The target is an endonuclease from Bacteroidota, possibly a single domain of it: MGEFVVYILSSYRANKLYTGHTSDLISRIRSHNEFGKGWTARYRPWHVIYMEFYATKQEALCREKWLKSGVGREFIAKNIKFD

The starting binder is a nanobody (VHH): EVQLVESGGGLVQPGGSLRLSCAASGFTSSLFLMGWFRQAPGQEREFVALIFLMFDLADYSDSARGRFTISRDNAKNTVYLQMNSLKPEDTGVYFCAAQDGGGRILVLNLDYWGQGTQVTVSS

In silico complex, binder last:
Amino acid sequence: MGEFVVYILSSYRANKLYTGHTSDLISRIRSHNEFGKGWTARYRPWHVIYMEFYATKQEALCREKWLKSGVGREFIAKNIKFD
Amino acid sequence: EVQLVESGGGLVQPGGSLRLSCAASGFTSSLFLMGWFRQAPGQEREFVALIFLMFDLADYSDSARGRFTISRDNAKNTVYLQMNSLKPEDTGVYFCAAQDGGGRILVLNLDYWGQGTQVTVSS
């Protein structure tokens, strides 16, 4: 399993998605849902709905940027059900 | 080879409790997560609860939170769903699902599924 995770969170309450990457998924999810103070704190709770694993940070960063693009958003809408 | 076997379903009155079990076998690599989904007749399968096995991190649907608890046996690839304060709308077939590590993981559509166990909540 790759060391780096590209992940997508869903806030069903707010009807919002968040895309990120991390080398420590559990700590990052806890930050989004419990301890963090950034944008995602406004829309708790968050549920992990998608994960991809990569061996290098560069691969994960590249994939995250793609998922945040227009084409990536279309991929998410078509292939990743969050309701 | 790979098997998920659910047990513990049954008929229960509203307000009652059931404990579901799911035993996983035949996996050649460590399981990354396990969870429970349910399906009522004529409805799509829906998420109930999941647990990341290496971290004891649980997640619940809005309908399950506060009433259901997912847990696991540390010595086995077995998870449990304790269901309390059951309501008629909880009626359905409950499926255990699991995912090993690596690749792409669609949390709401995992790779491995059990055959399901019926839960009926009726007066």

The site centres on the target's strand from His47 to Tyr54, flanked by helical residues such as Ile26, Ile29 and Ile80. The nanobody's CDR3 runs along this strand, with Ile105 and Val107 making backbone hydrogen bonds to target Met51 and Ile49, and Arg104 forming a salt bridge with target Glu52. Phe32 of CDR1 and Phe52 of CDR2 also meet target Met51, while CDR2 reaches on to target Ile26 and His47.

Numbering is sequential along each chain and follows no antibody scheme. Every structure and binding outcome here is computed, and none comes from a measurement.

## Mutant 1: position 52

In CDR2, p.Phe52Asn is predicted to be strongly deleterious relative to the start. The phenylalanine ring rests against target Met51, whereas the mutant cannot be placed reliably on the target at all. A small polar amide is probably a poor substitute for a ring on this hydrophobic surface.

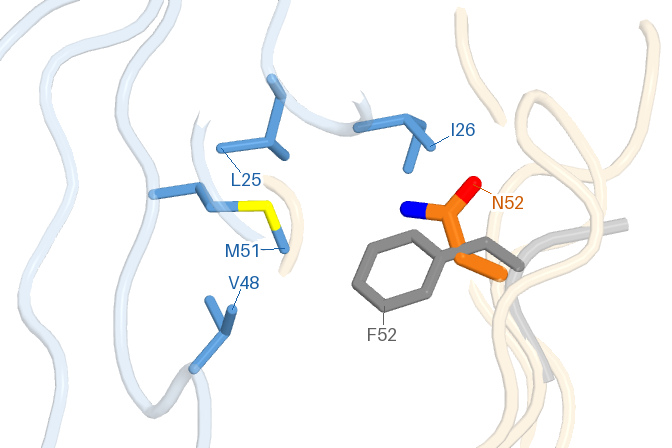
The p.Phe52Asn mutant is laid onto the earlier design's pose, with the old side chain gray, the new one orange, and target Leu25, Ile26, Val48 and Met51 blue. Here and below, any dashes link polar atoms that lie close in one sampled model; the description keeps to bonds found in a majority of the models.

## Mutant 2: position 57

With p.Leu57Trp, also in CDR2, the nanobody is predicted to bind more tightly. Leucine only grazes target Ile26 and Ile29, while tryptophan lies against both. The broad indole plausibly covers helical surface that leucine leaves exposed. This mutant becomes the running best.

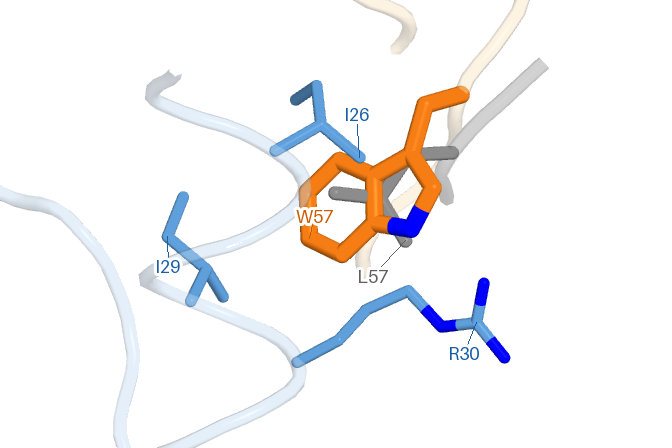
The p.Leu57Trp mutation is shown with target Ile26, Ile29 and Arg30.

## Mutant 3: positions 57 and 58

The CDR2 pair p.Trp57Leu and p.Ala58Thr is predicted to be deleterious. Leucine retains just a glancing contact with target Ile29, although binder Asp59 now leans on target His47. Neither residue at 58 engages the target steadily, so losing the indole is the likelier cause, in keeping with the previous mutant. Trp57 stays.

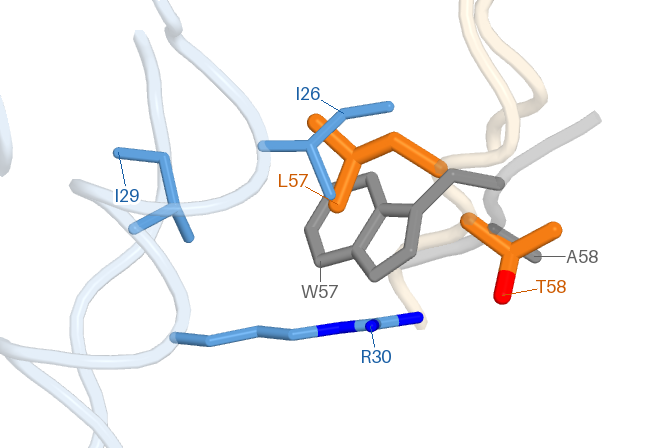
The mutations p.Trp57Leu and p.Ala58Thr appear with target Ile26, Ile29 and Arg30.

## Mutant 4: positions 57 and 105

A mutant combining p.Trp57Ile with p.Ile105Val in CDR3 is predicted to bind much more weakly. Ile57 meets target Ile26 but misses Ile29. Val105 keeps its backbone hydrogen bond and packing with target Met51 but falls short of Phe53. Both mutations trim hydrophobic contact, and their effects cannot be separated here. Neither is kept.

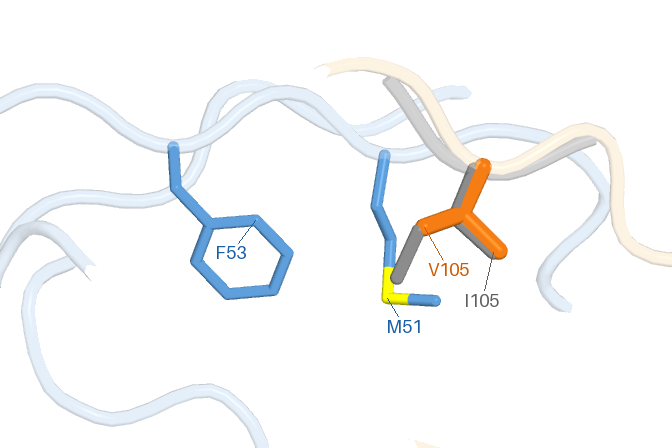
The p.Ile105Val mutation is drawn with target Met51 and Phe53.

## Mutant 5: position 105

On its own, p.Ile105Phe is predicted to be strongly deleterious. Like isoleucine, the phenylalanine contacts target Met51 and Phe53 and holds the backbone bond to Met51, so the contacts do not explain the loss. One possibility is that a rigid ring fits awkwardly where the backbones pair. The running best retains Ile105.

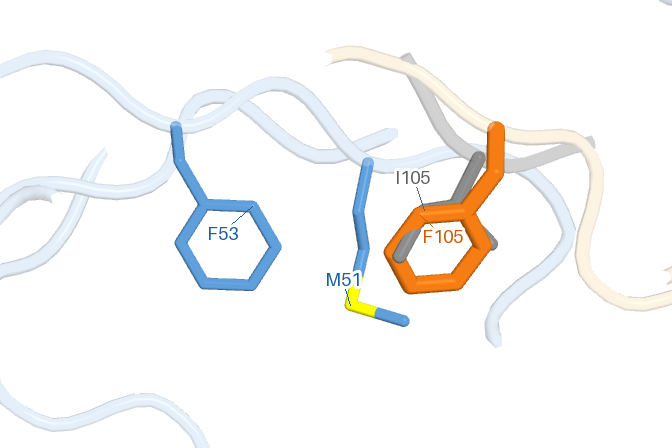
Target Met51 and Phe53 are shown around p.Ile105Phe.

## Mutant 6: positions 57 and 102

Together, p.Trp57Val and the CDR3 mutation p.Gly102Trp are predicted to be highly deleterious. Val57 keeps target Ile26 and gives up Ile29. Gly102 only brushes target Met1, whereas Trp102 settles against target Phe53. Elsewhere, binder Leu108 gains target Phe82, and binder Glu44 approaches the like-charged target Asp83.

The smaller residue at 57, lost glycine flexibility or charge repulsion could each outweigh the added packing. The running best is unchanged.

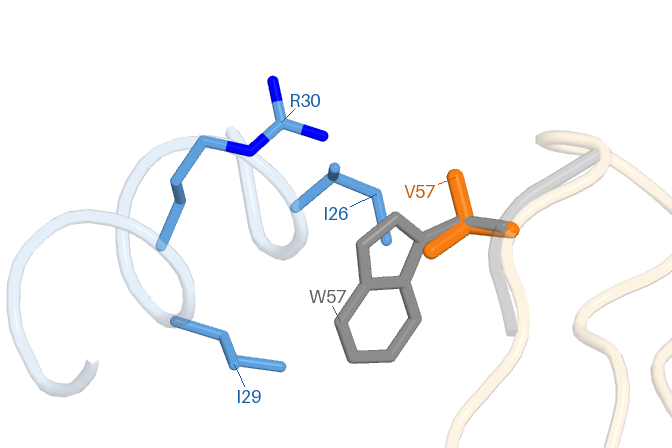
The p.Trp57Val mutation is seen with target Ile26, Ile29 and Arg30.

## Mutant 7: position 106

In CDR3, p.Leu106Ile is predicted to be beneficial. Both isomers sit against target Tyr50 and Ile80, but nearby binder Leu108 now reaches target Phe82. Isoleucine's β-branched side chain favors an extended backbone, which may help seat this stretch of the loop. Ile106 joins Trp57 in the running best.

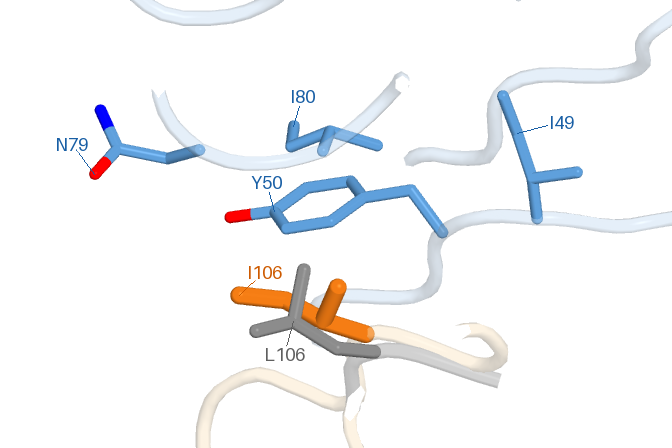
The p.Leu106Ile mutation is shown with target Ile49, Tyr50, Asn79 and Ile80.

## Mutant 8: position 105

Made alone on this background, p.Ile105Val is predicted to be neutral. Here either residue lies against target Met51 and bonds to its backbone, so isoleucine's extra carbon seems dispensable. This points toward position 57 as a source of the loss in mutant 4, though the backgrounds differ. The running best keeps Ile105.

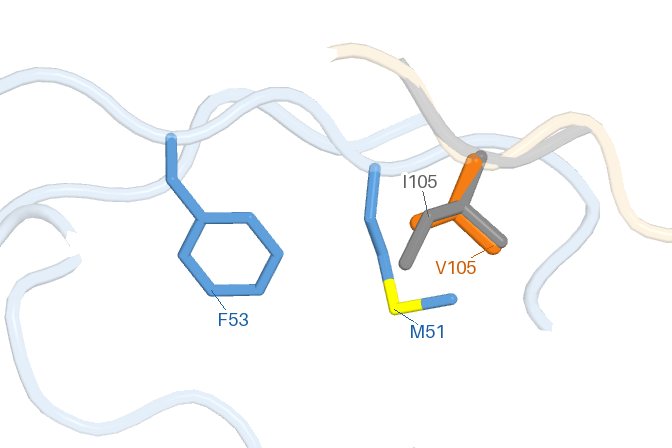
Target Met51 and Phe53 accompany p.Ile105Val.

## Mutant 9: positions 55 and 103

Carrying p.Phe55Val in CDR2 and p.Gly103Lys in CDR3, this mutant is predicted to bind more tightly. Gly103 merely skims target Met51, Glu52 and Phe53. Lys103 lies along target Glu52 and Tyr54 and adds a backbone hydrogen bond to Phe53. Meanwhile, Val55 largely withdraws from target Ile26, which binder Phe52 now contacts.

Longer strand pairing and a positive charge near the glutamate are attractive explanations, but repacking in CDR2 may also contribute. Both mutations are carried forward.

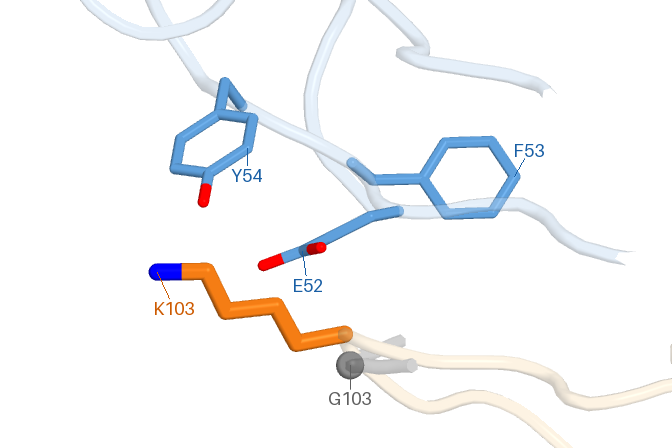
The p.Gly103Lys mutation is drawn with target Glu52, Phe53 and Tyr54.

## Mutant 10: positions 55 and 105

The combination of p.Val55Met and p.Ile105Leu is predicted to be strongly deleterious. Met55 sits firmly against target Ile26, and binder Phe52 loses that contact. Leu105 preserves the packing and backbone bond with target Met51. Methionine may displace Phe52, or leucine's different branching may suit the paired strand less well. Both mutations are dropped.

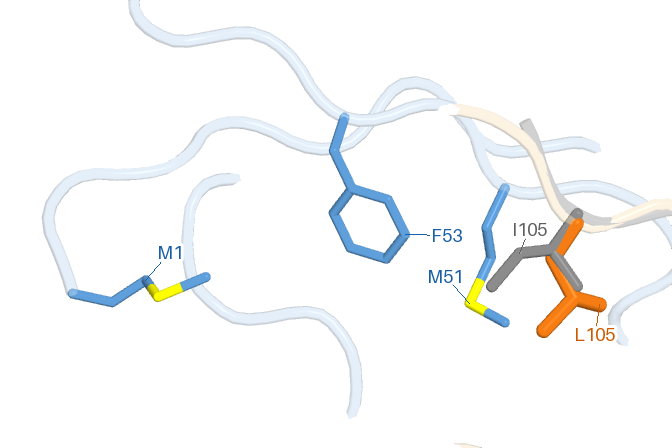
The p.Ile105Leu mutation appears with target Met1, Met51 and Phe53.

## Mutant 11: position 57

With p.Trp57Ile alone, the nanobody is predicted to bind more weakly. Packing against target Ile26 and Ile29 gives way to marginal contact with Ile26 and Arg30. At target His47, the binder's framework residue Phe47 loses its packing and Asp59 moves in. As with leucine, a smaller aliphatic side chain appears unable to cover the helix, and Trp57 remains.

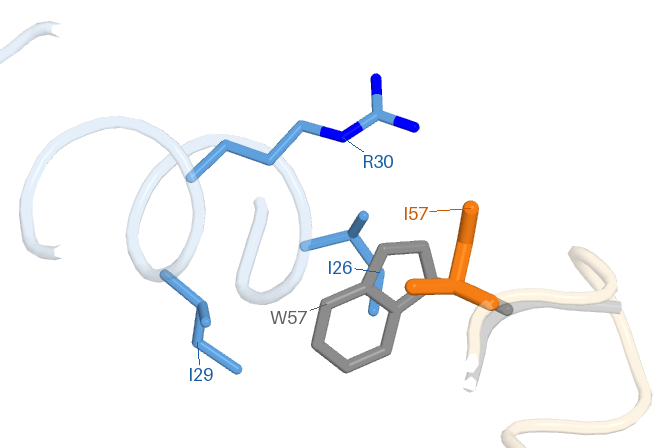
Target Ile26, Ile29 and Arg30 are drawn with p.Trp57Ile.

## Mutant 12: positions 105 and 110

Pairing p.Ile105Phe with p.Leu110Met in CDR3 is predicted to be highly deleterious. Phe105 keeps the interactions with target Met51 and adds Phe53, while binder Phe47 parts from target His47. Position 110 has no lasting target contact before or after. Mutant 5 makes the ring at 105 the main suspect, despite its added contact. The running best stands.

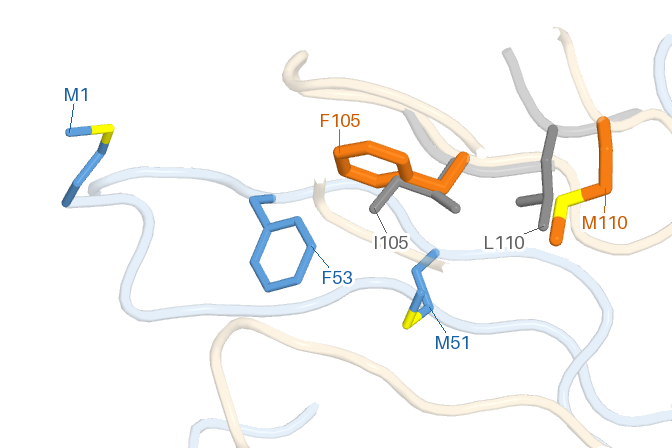
The mutations p.Ile105Phe and p.Leu110Met are shown with target Met1, Met51 and Phe53.

## Mutant 13: position 52

The p.Phe52Ser mutant is predicted to bind far more weakly. In the running best, Phe52 nestles among target Leu25, Ile26, Val48 and Met51, bridging helix and strand, whereas serine holds none of them. Binder Trp57 also loses target Ile29, and binder Phe47 loses target His47.

New contacts from binder Ile105 to target Phe53 and from binder Val107 to target Val48 do not compensate. As with asparagine, a small polar residue probably leaves the hydrophobic patch unfilled, so Phe52 is retained.

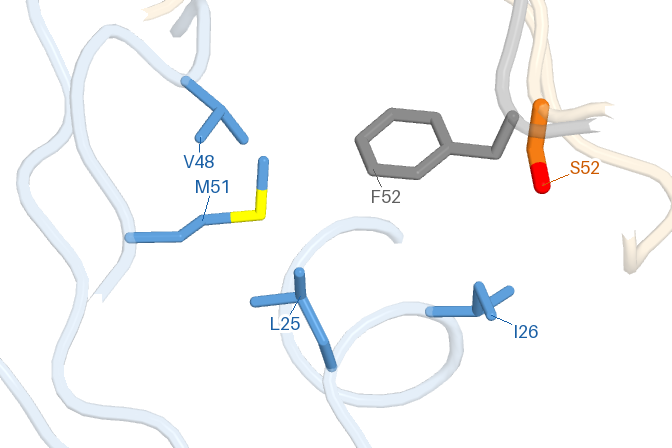
The p.Phe52Ser mutation is seen with target Leu25, Ile26, Val48 and Met51.

## Mutant 14: position 59

At the end of CDR2, p.Asp59His is predicted to be strongly deleterious. Aspartate hydrogen-bonds to target His47, while histidine rests against that residue and bonds to the backbone of target Val48 instead. Binder Phe47 and Phe52 lose their contacts with target His47 and Val48, respectively. The bulkier imidazole seems to sacrifice a well-matched polar interaction and disturb its neighbors. Asp59 stays.

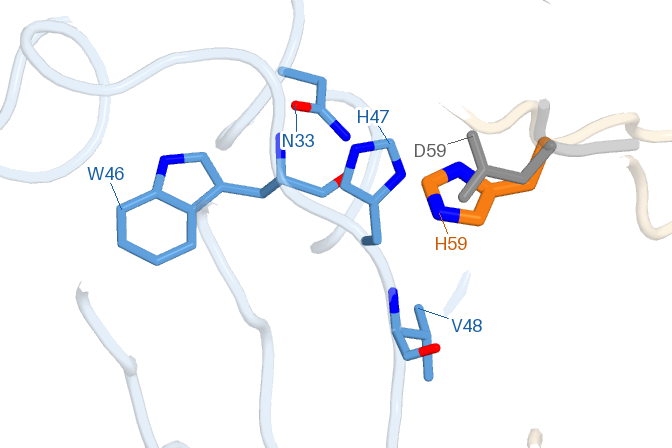
Target Asn33, Trp46, His47 and Val48 are shown with p.Asp59His.

## Mutant 15: positions 57 and 105

With both p.Trp57Phe and p.Ile105Tyr, the nanobody is predicted to bind much more weakly. Phe57 still meets target Ile26 and Ile29. Tyr105 contacts target Tyr50 and Met51 but lacks the backbone bond to Met51. Binder Lys103 also loses target Tyr54, and binder Phe47 loses target His47.

Disrupted strand pairing is the likelier cause, although phenylalanine at 57 cannot be judged separately. Neither mutation is adopted.

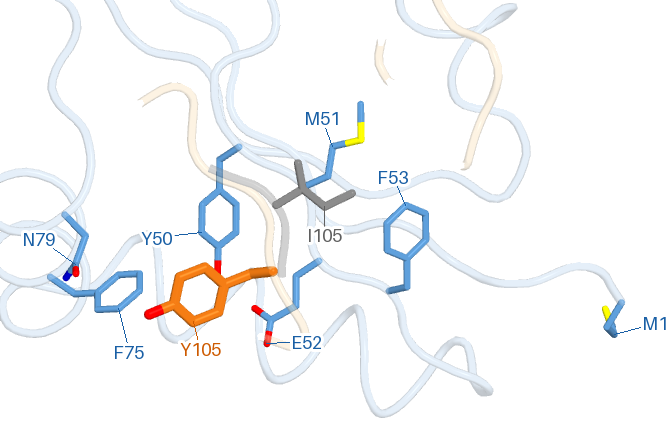
The p.Ile105Tyr mutation is drawn with target Met1, Tyr50, Met51, Glu52, Phe53, Phe75 and Asn79.

## Mutant 16: position 32

In CDR1, p.Phe32Asn is predicted to be highly deleterious. The ring covers target Met1, Met51 and Phe53, while asparagine finds no stable partner on the target. A new hydrogen bond from binder Arg104 to target Tyr50 apparently cannot repay the lost hydrophobic burial. Phe32 is kept.

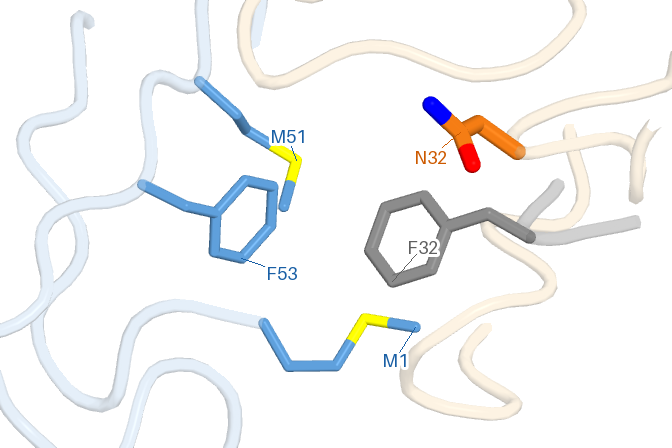
The p.Phe32Asn mutation appears with target Met1, Met51 and Phe53.

## The resulting design

The best of the series is mutant 9, which carries p.Phe55Val, p.Leu57Trp, p.Gly103Lys and p.Leu106Ile. It is predicted to bind much more tightly than the start, and its interface is modelled with confidence.

Its sequence is: EVQLVESGGGLVQPGGSLRLSCAASGFTSSLFLMGWFRQAPGQEREFVALIFLMVDWADYSDSARGRFTISRDNAKNTVYLQMNSLKPEDTGVYFCAAQDGGKRIIVLNLDYWGQGTQVTVSS

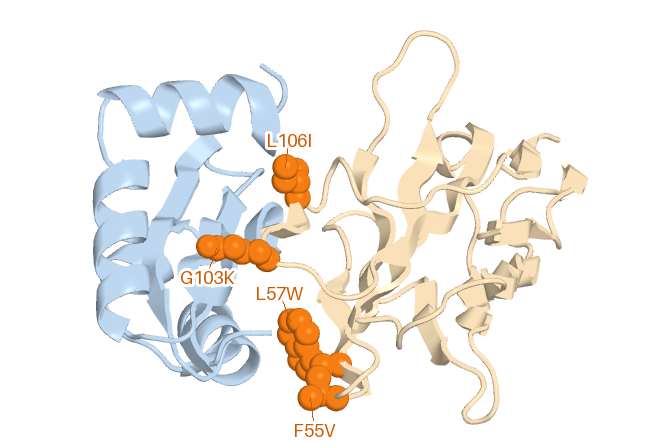
The whole final complex has the target in pale blue, the binder in pale orange, and the side chains that differ from the start as orange spheres.

## What this target wants

The predictions favor a CDR3 that pairs with the target's strand, through backbone bonds from Lys103, Ile105 and Val107 to target Phe53, Met51 and Ile49. A compact β-branched residue, isoleucine or valine, suits position 105, and isoleucine is preferred to leucine at 106, against target Tyr50 and Ile80. Binder Arg104 supplies the salt bridge to target Glu52, and Leu108 and Asn109 meet target Phe82, though these positions are not varied.

Around the strand, the predictions favor aromatic cover: binder Phe32 over target Met1, Met51 and Phe53, Phe52 between helix and strand, and Trp57 across target Ile26 and Ile29. Binder Asp59 hydrogen-bonds to target His47, supported by framework Phe47, Asp62 and the backbone of Tyr60. Val55 and Lys103 are favored as a pair, with their separate contributions unknown.

The predictions argue against small polar residues at binder positions 32 and 52, aliphatic replacements for Trp57, histidine at 59 and aromatic rings at 105.